The surface that the binder covers has two characters. One part is a greasy helix on the target, with F7, V10, I11, I13 and F15 available to a partner. The other is a strand-and-loop region rich in positive charge, where R52, K55, K71, K74 and K105 sit among V54, L99, F70 and P72. The target is copper resistance protein C from Alteromonadales, a member of a family of copper-binding proteins. Structures and outcomes alike are computed here; none was measured in a laboratory.

Target sequence: MKTLIKFLTVISIAFSSAAFAHVHLEKSVPADNAMLMKAPEKLALAFSKEVRVVKITLKNKNGEKIKFGFKPTKEASTEFTWKLPKLTPANYVVDVTFLGKDGHKMKKSFGFMVH

The binder is a 94-residue minibinder of three helices. In the starting model, A19, I22 and I26 on its helix 1 lay along the target's greasy helix. Helix 2 faced the target's lysine-rich loop through P52, I55, N56, V58 and Y59. Helix 3 ran between the two regions, with E72 in a salt bridge to target K55 and Q83 hydrogen-bonded to the backbone of target G103. This design was the first reference, the one each new variant had to beat.

Starting binder sequence: NNEVRRFIRYIQRLVQRVAAFIQDVIRRGNAGDRRVKRRIRRYIRILRREIPRVINLVYYLKQRGIGEQEVEELLELLIQMHQLLIALQQLDAQ

The two are predicted to dock like this:
């Protein structure tokens, strides 16, 4: 735990100058709470500032994780798109973990339904 | 599987060394020193090389539906590597 404590100390110092940056998910496709008559072909995210997306989990109502071609992003961007497999009718939840350019870790969840 | 675990340990040790180095530079306030700058830039190059390798390994494991624990460990390390890279870049700019 010493290494993690030292690492956290360094990150805290680095992030104190990052108090200027508030980053949030501005828009998603599918939109939060969307009720879609057709399975979406893509997952798209737009952020208020540049981020790196490091993890996305897509689950249906039964908690089943849906595989798609997610690969953690290397470069920072405000917009991202991934292809989705053919989704069956169900409720879906998307959990996103992302980093600001300052390294601050943030999480956001949204949901949609496919008829 | 042994190769994936060995790579994870290598990345863990790398993260530990870079974190300790950054902490020492901040403590001494010597980011402007020529030798320190050279080490900062060397670690930046190493992290830039290793981050894509971690990303590709995560993608490889997820595509095959194997190593769920290893994937989670690699994603945590990836977050740390990005944070270390950002901190090094900030120190280099001083």
């Amino acid at each position: 735990m010493k290494t993690l404590i030292k690492f956290l100390t360094v990150i805290s110092i680095a992030f104190s100058s990052a108090a200027f940056a508030h980053v949030h998910l501005e828009k998603s496709v599918p939109a939060d709470n969307a009720m879609l008559m057709k399975a979406p072909e893509k997952l798209a995210l737009a952020f208020s500032k540049e981020v790196r997306v490091v993890k996305i989990t897509l689950k249906n109502k039964n908690g089943e994780k849906i595989k798609f071609g997610f690969k953690p992003t290397k470069e920072a961007s405000t917009e991202f798109t991934w292809k989705l497999p053919k989704l069956t009718p169900a409720n879906y939840v998307v959990d996103v973990t992302f980093l600001g350019k300052d390294g601050h870790k943030m999480k956001k969840s949204f949901g949609f339904m496919v008829h | 599987n042994n190769e994936v675990r060995r790579f994870i340990r290598y990345i863990q040790r790398l993260v530990q060394r870079v974190a300790a180095f950054i902490q020492d530079v901040i403590r001494r306030g010597n980011a402007g020193d020529r030798r320190v700058k050279r080490r900062i830039r060397r670690y930046i190059r190493i992290l830039r090389r290793e981050i894509p390798r971690v990303i590709n390994l995560v993608y490889y494991l997820k595509q095959r539906g194997i190593g769920e624990q290893e994937v989670e460990e690699l994603l945590e390390l990836l977050i740390q590597m990005h944070q270390l890279l950002i901190a090094l870049q900030q120190l280099d700019a001083q």

The first variant carried H82Q and L84F, both on helix 3 of the binder. H82 had rested against target R52 and L99, and L84 against target F7. The predicted effect was strongly negative, so the reference stayed as it was. The model no longer placed either new side chain with confidence, so there are no contacts from which to explain the result, and the two mutations cannot be separated.

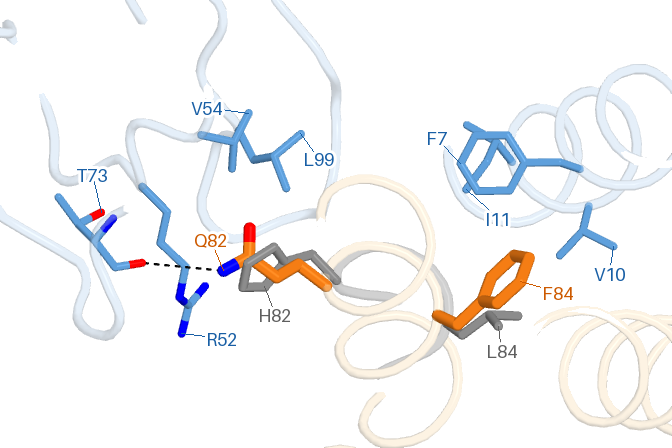
Close-up of H82Q and L84F, with the old side chains in gray, the new ones in orange and target residues including F7, R52 and L99 in blue. Each close-up shows one of several predicted models, with close polar atoms joined by dashes; the text follows the consensus of the predictions, so the two can differ.

The next variant combined P52D and H82F. On helix 2, P52 had sat against target K74; on helix 3, H82 again began beside target R52 and L99. This pair ranked better and became the new reference. D52 now formed a salt bridge with K74, while F82 reached V54 and K74 as well as R52 and L99. A negative charge facing a lysine and a larger nonpolar ring both plausibly suit this region, but the variant does not show how much each contributed.

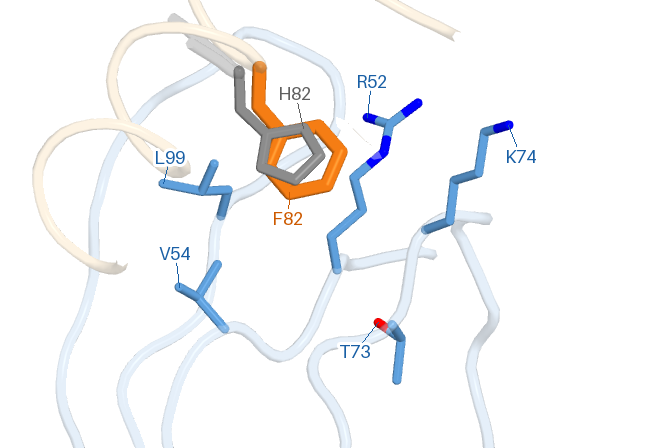
Close-up of H82F beside target residues R52, V54, T73, K74 and L99.

R48K and F82R came next. R48, on helix 2, had made only slight contact with target K74 and E75, whereas F82 held the broad contact just described. The modelled interaction became far weaker, and the reference was kept. Neither new side chain had a reliable placement. R48K preserved a positive charge, while F82R put a new one where R52 and K74 had been neighbors, so charge repulsion at position 82 is a reasonable suspicion, though not an isolated cause.

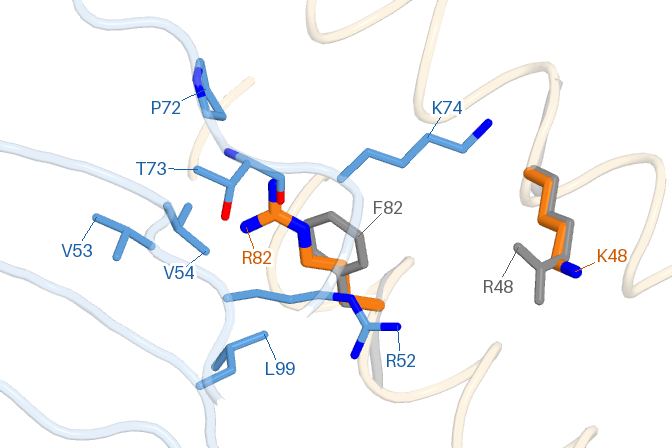
Close-up of R48K and F82R, with the variant laid onto the earlier design's pose, near target residues R52, V54, K74 and L99.

Q12V and E72W were then tried together. Q12, on helix 1, had no lasting contact with the target; E72, on helix 3, held its salt bridge to target K55. The variant ranked worse, and the reference did not change. V12 still found no partner, and W72 only grazed K55. Tryptophan carries no charge to pair with a lysine, so the lost salt bridge probably mattered, although Q12V was changed at the same time.

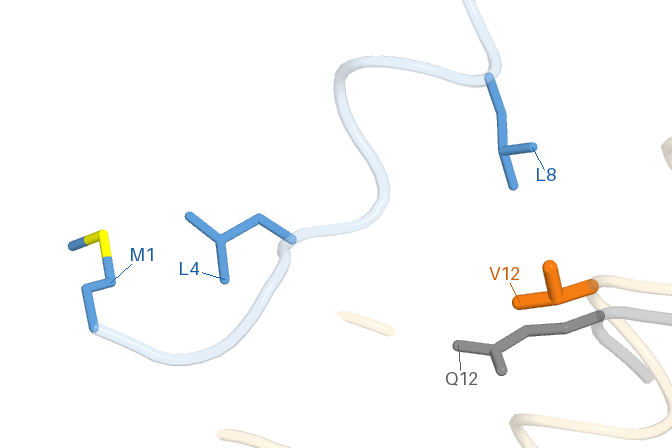
Close-up of Q12V near target residues M1, L4 and L8.

I55Q was a single mutation in the middle of helix 2, where I55 lay against target K71, P72 and K74. By the score, the variant was far inferior, and the reference stood. Q55 kept all three neighbors and even gained a hydrogen bond to the backbone of P72. Elsewhere, E72 gained a salt bridge to target K65 and Q90 met F15, but V58 lost its contact with P72. The likely penalty was placing a polar side chain where a nonpolar one had been; the new hydrogen bond did not make up for it.

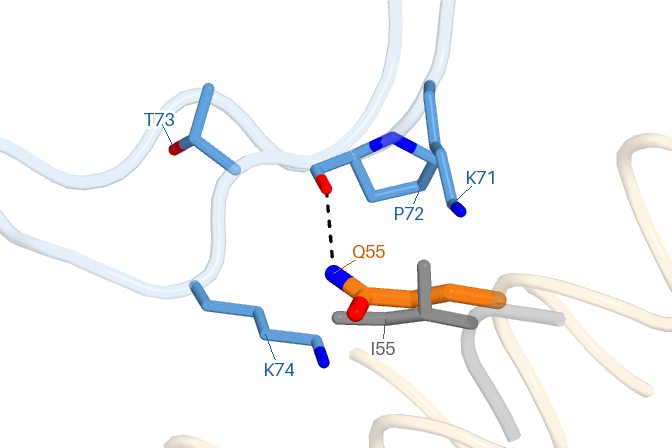
Close-up of I55Q beside target residues K71, P72, T73 and K74.

Another variant paired Q12K with L75Q. Q12 had no steady partner, and L75, on helix 3, rested on target K55. The predicted effect was negligible, and the reference was retained. K12 remained without a partner and Q75 stayed against K55. L78 gained contact with target V54, but the binder's R48 now lay close to K74, which has the same charge. These shifts may have offset one another; the contacts do not settle it.

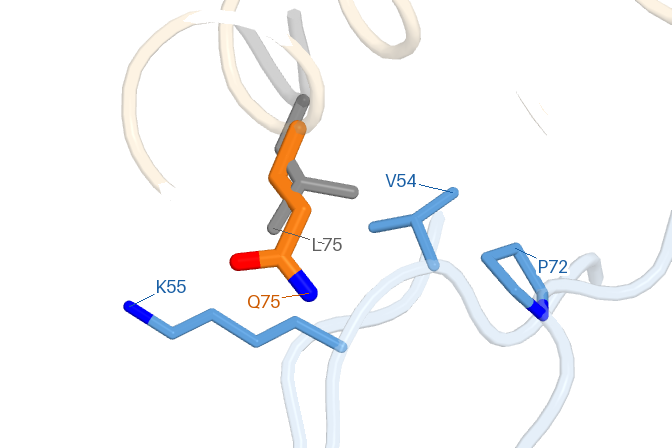
Close-up of L75Q near target residues V54, K55 and P72.

Q83E and Q90Y both changed helix 3. Q83 had packed against target G103 and hydrogen-bonded to its backbone, while Q90 had only brushed F15. The modelled interface deteriorated sharply, and the reference was unchanged. Y90 settled against F15, but E83 kept only the packing against G103, without the hydrogen bond. Exchanging a neutral amide for a negative acid probably cost that bond, and the extra aromatic contact was not enough to rescue the pair.

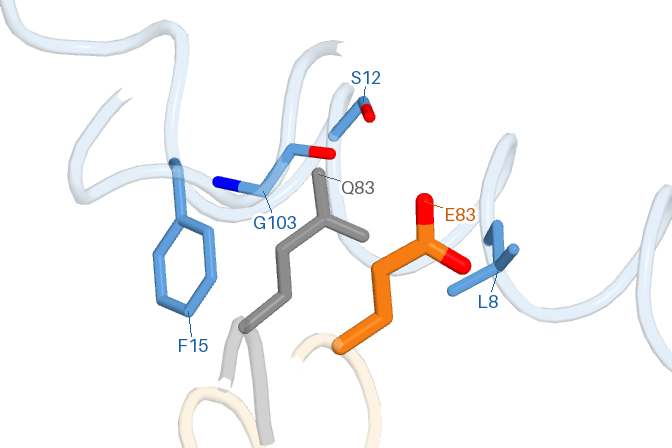
Close-up of Q83E near target residues L8, S12, F15 and G103.

N56D, L77F and A87L were introduced together. N56, on helix 2, had hydrogen-bonded to target K71; L77 and A87, on helix 3, had no lasting contact. This variant ranked level with the reference, which was kept. D56 replaced the hydrogen bond with a salt bridge to K71, L87 reached F15, and F77 still touched nothing steadily. R48 again approached K74. The visible gains therefore came with no predicted benefit, and the contacts do not say why.

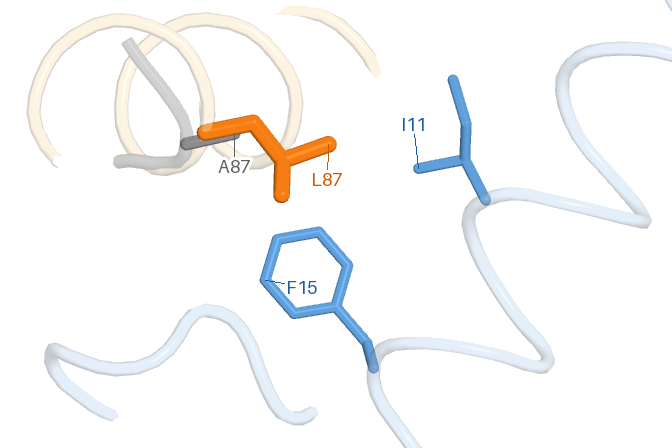
Close-up of A87L near target residues I11 and F15.

Two mutations on helix 1 followed, Q16R and Q23E. Both original glutamines had made slight contact with target F7. The score hardly moved, and the reference was carried forward unaltered. R16 and E23 each lost that light touch, while R48 moved against K74 despite their matching charges. The original contacts with F7 were so marginal that losing them may have cost little.

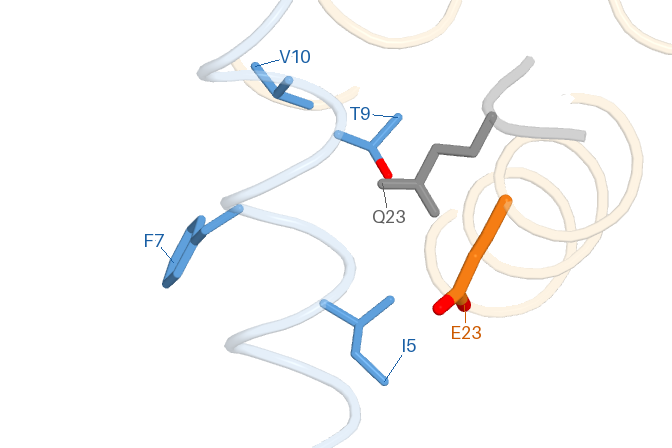
Close-up of Q23E near target residues I5, F7, T9 and V10.

Q23E returned in a variant with K62L and I66E. Q23 still touched F7 lightly; K62, near the end of helix 2, lay at the edge of target K67; and I66, in the following loop, had no steady contact. The modelled interface improved, and this became the new reference. E23 kept its slight touch and L62 added a light one with F70, but E66 met nothing. N56 lost its hydrogen bond to K71, and Y59 its contact with G69. Removing a positive charge near K67 may have helped, though that remains a guess among three mutations.

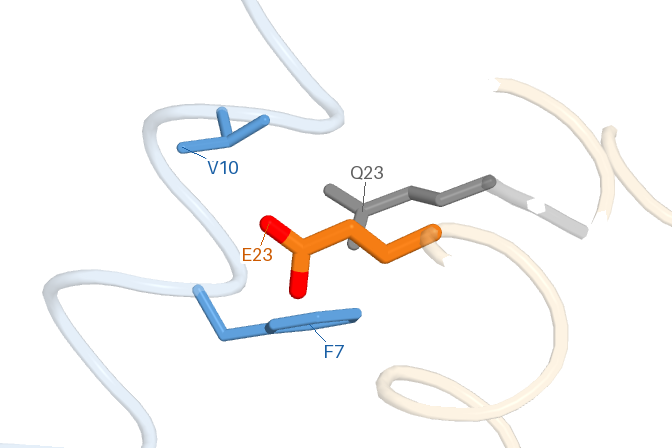
Close-up of Q23E near target residues F7 and V10.

A87H tested one position near the end of helix 3, where A87 now rested against target F15. The variant ranked about equal to the reference, which stayed in place. H87 had no steady contact, and F82 lost its touch on V54, while L84 gained one with L8. With small losses and a small gain, little net change is understandable.

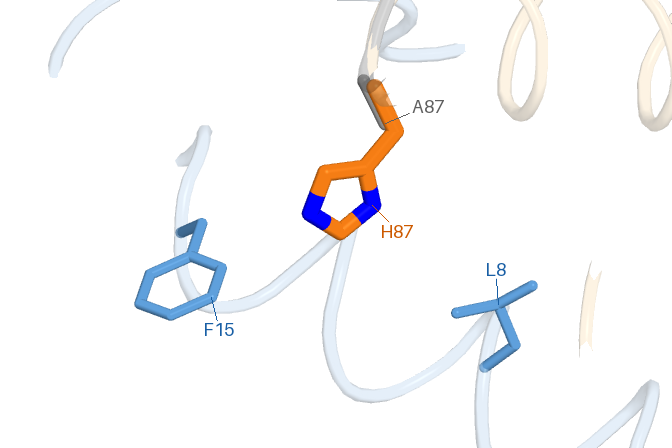
Close-up of A87H near target residues L8 and F15.

A87F put a larger aromatic ring at the same place, starting from the same contact with F15. Again there was no meaningful predicted difference, and the reference remained. Despite its size, F87 did not hold onto F15, and A19 also lost its contact with F7. The contacts alone would suggest some cost, so they do not explain the level ranking.

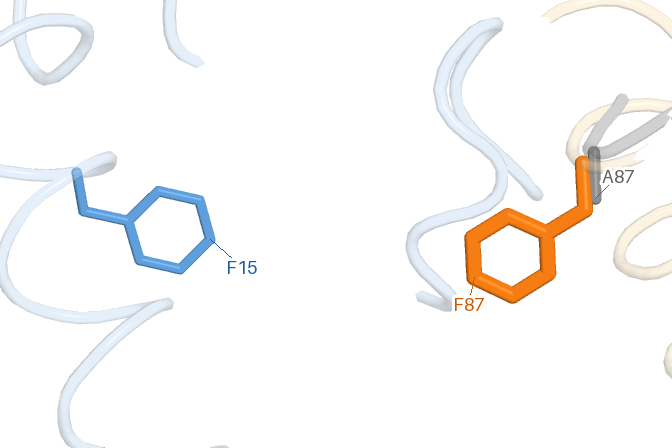
Close-up of A87F near target residue F15.

L75Q was now tried alone on the newer reference, where L75 still rested on target K55. This time the predicted effect was positive, and the variant became the reference. Q75 stayed beside K55 and gained a hydrogen bond to the backbone of V54, while N56 recovered its bond to K71. An amide can make such a polar contact and leucine cannot, which probably helped. The same mutation had made no difference earlier, but there it came with Q12K, on another background, and without the V54 bond.

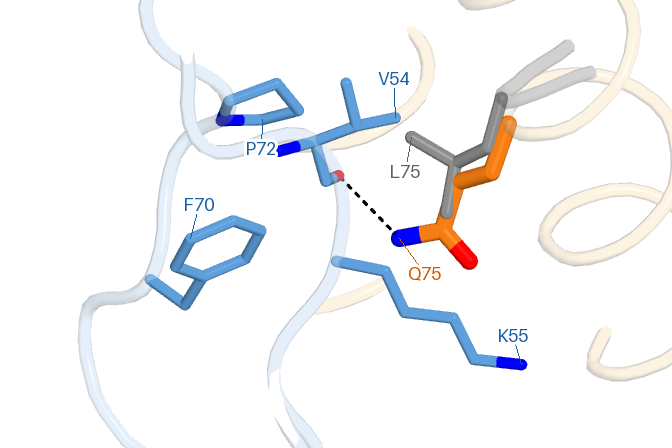
Close-up of L75Q near target residues V54, K55, F70 and P72.

G65Q altered the loop between helices 2 and 3, where G65 had only skimmed target K67. The outcome was essentially neutral, and the reference was kept. Q65 did pack against K67, so the added contact brought no predicted gain. An exposed lysine may offer a neutral side chain little to hold.

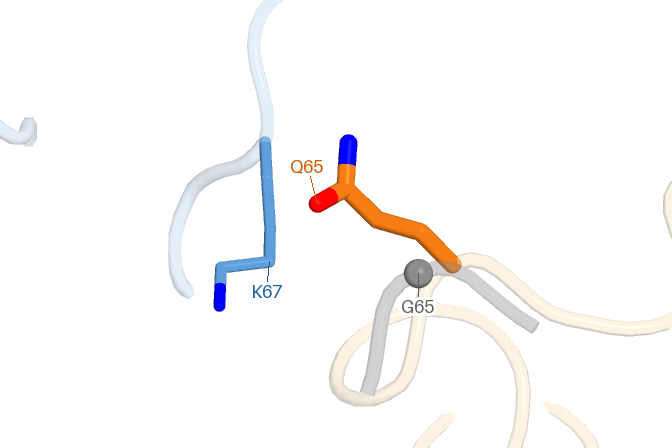
Close-up of G65Q near target residue K67.

V15I and L78F came as a pair. V15, on helix 1, had lightly touched target F7, and L78, on helix 3, lay against V54 and P72. The modelled interaction weakened greatly, leaving the reference in place. F78 retained both neighbors, but I15 lost its touch. A19 also lost F7, N56 its bond to K71, and Q75 its bond to the V54 backbone. The bulkier ring may have disturbed its surroundings, but V15I could have contributed.

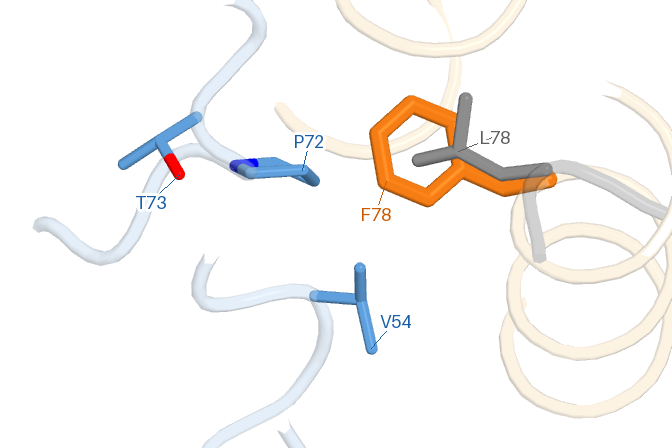
Close-up of L78F near target residues V54, P72 and T73.

L78F was also combined with I26L. I26, on helix 1, had packed against target I13, and L78 began with the same two neighbors. This variant, too, ranked far worse, so the reference held. L26 kept I13, whereas F78 kept V54 but lost P72. The contacts from A19 to F7, N56 to K71 and Q63 to the backbone of F68 also disappeared. L78F is common to both poor variants, which makes its larger ring the likelier problem, without proving it.

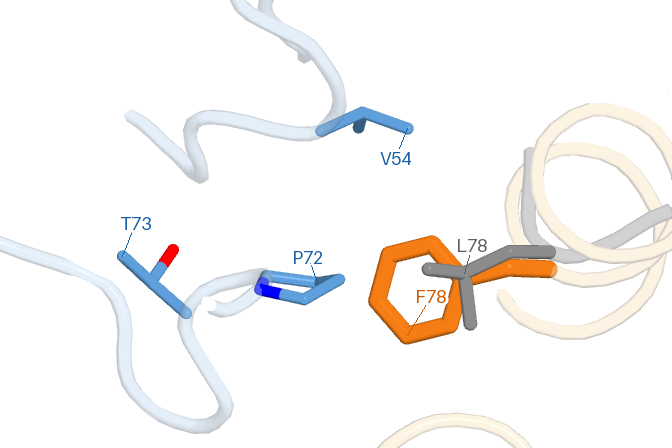
Close-up of L78F near target residues V54, P72 and T73.

The last variant changed helix 2 three times, with R48T, V58L and Y59R. R48 had grazed target K74, V58 had packed on P72, and Y59 on F70 and K71. By the score it was much inferior, and the reference survived. T48 and L58 kept their contacts, but R59 lost F70 and faced K71 with a matching positive charge. That swap is a plausible cause. The hydrogen bonds from N56, Q63 and Q75 were lost as well, and the three mutations cannot be untangled.

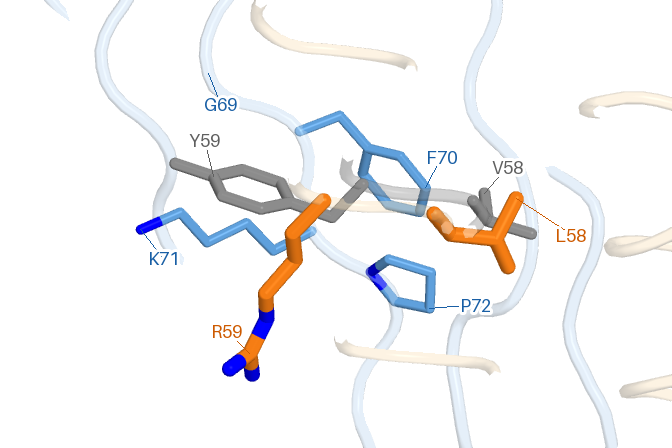
Close-up of V58L and Y59R near target residues G69, F70, K71 and P72.

The best design overall was therefore the reference set by L75Q alone. It differs from the start by P52D, H82F, Q23E, K62L, I66E and L75Q, and it ranked far better than the starting design.

Final binder sequence: NNEVRRFIRYIQRLVQRVAAFIEDVIRRGNAGDRRVKRRIRRYIRILRREIDRVINLVYYLLQRGEGEQEVEELQELLIQMFQLLIALQQLDAQ

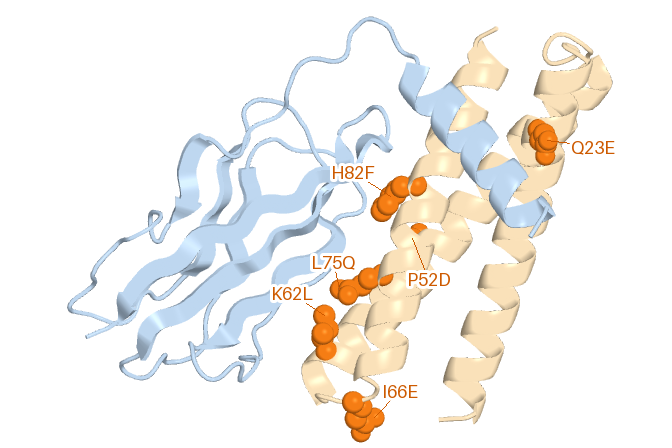
The whole final complex, with the target in pale blue, the binder in pale orange and the side chains that differ from the start as orange spheres.

What this target wants, as far as the predictions go, is a binder that matches both parts of its surface. Against the greasy helix, the final model uses small or nonpolar side chains: A19 and L84 on F7, I22 on V10, and I26 on I13. Over the loop and strands, the predictions clearly favor a nonpolar residue at 55, since I55Q alone was heavily penalized. They also favor leucine over phenylalanine at 78 and an aromatic residue at 59, though those mutations were tested only in company. Position 82 appears to suit phenylalanine, with the same reservation.

Around the lysines, acids look useful: D52 pairs with K74, E68 with K65 and E72 with K55. Polar side chains seem to earn their place where they meet the target's backbone, as Q75 does at V54 and Q83 at G103. Position 87 was forgiving, with histidine and phenylalanine each leaving the ranking level. The predictions advise against adding positive charge beside R52, K71 or K74, replacing Q83 with an acid, or counting on a new contact to bring a gain by itself.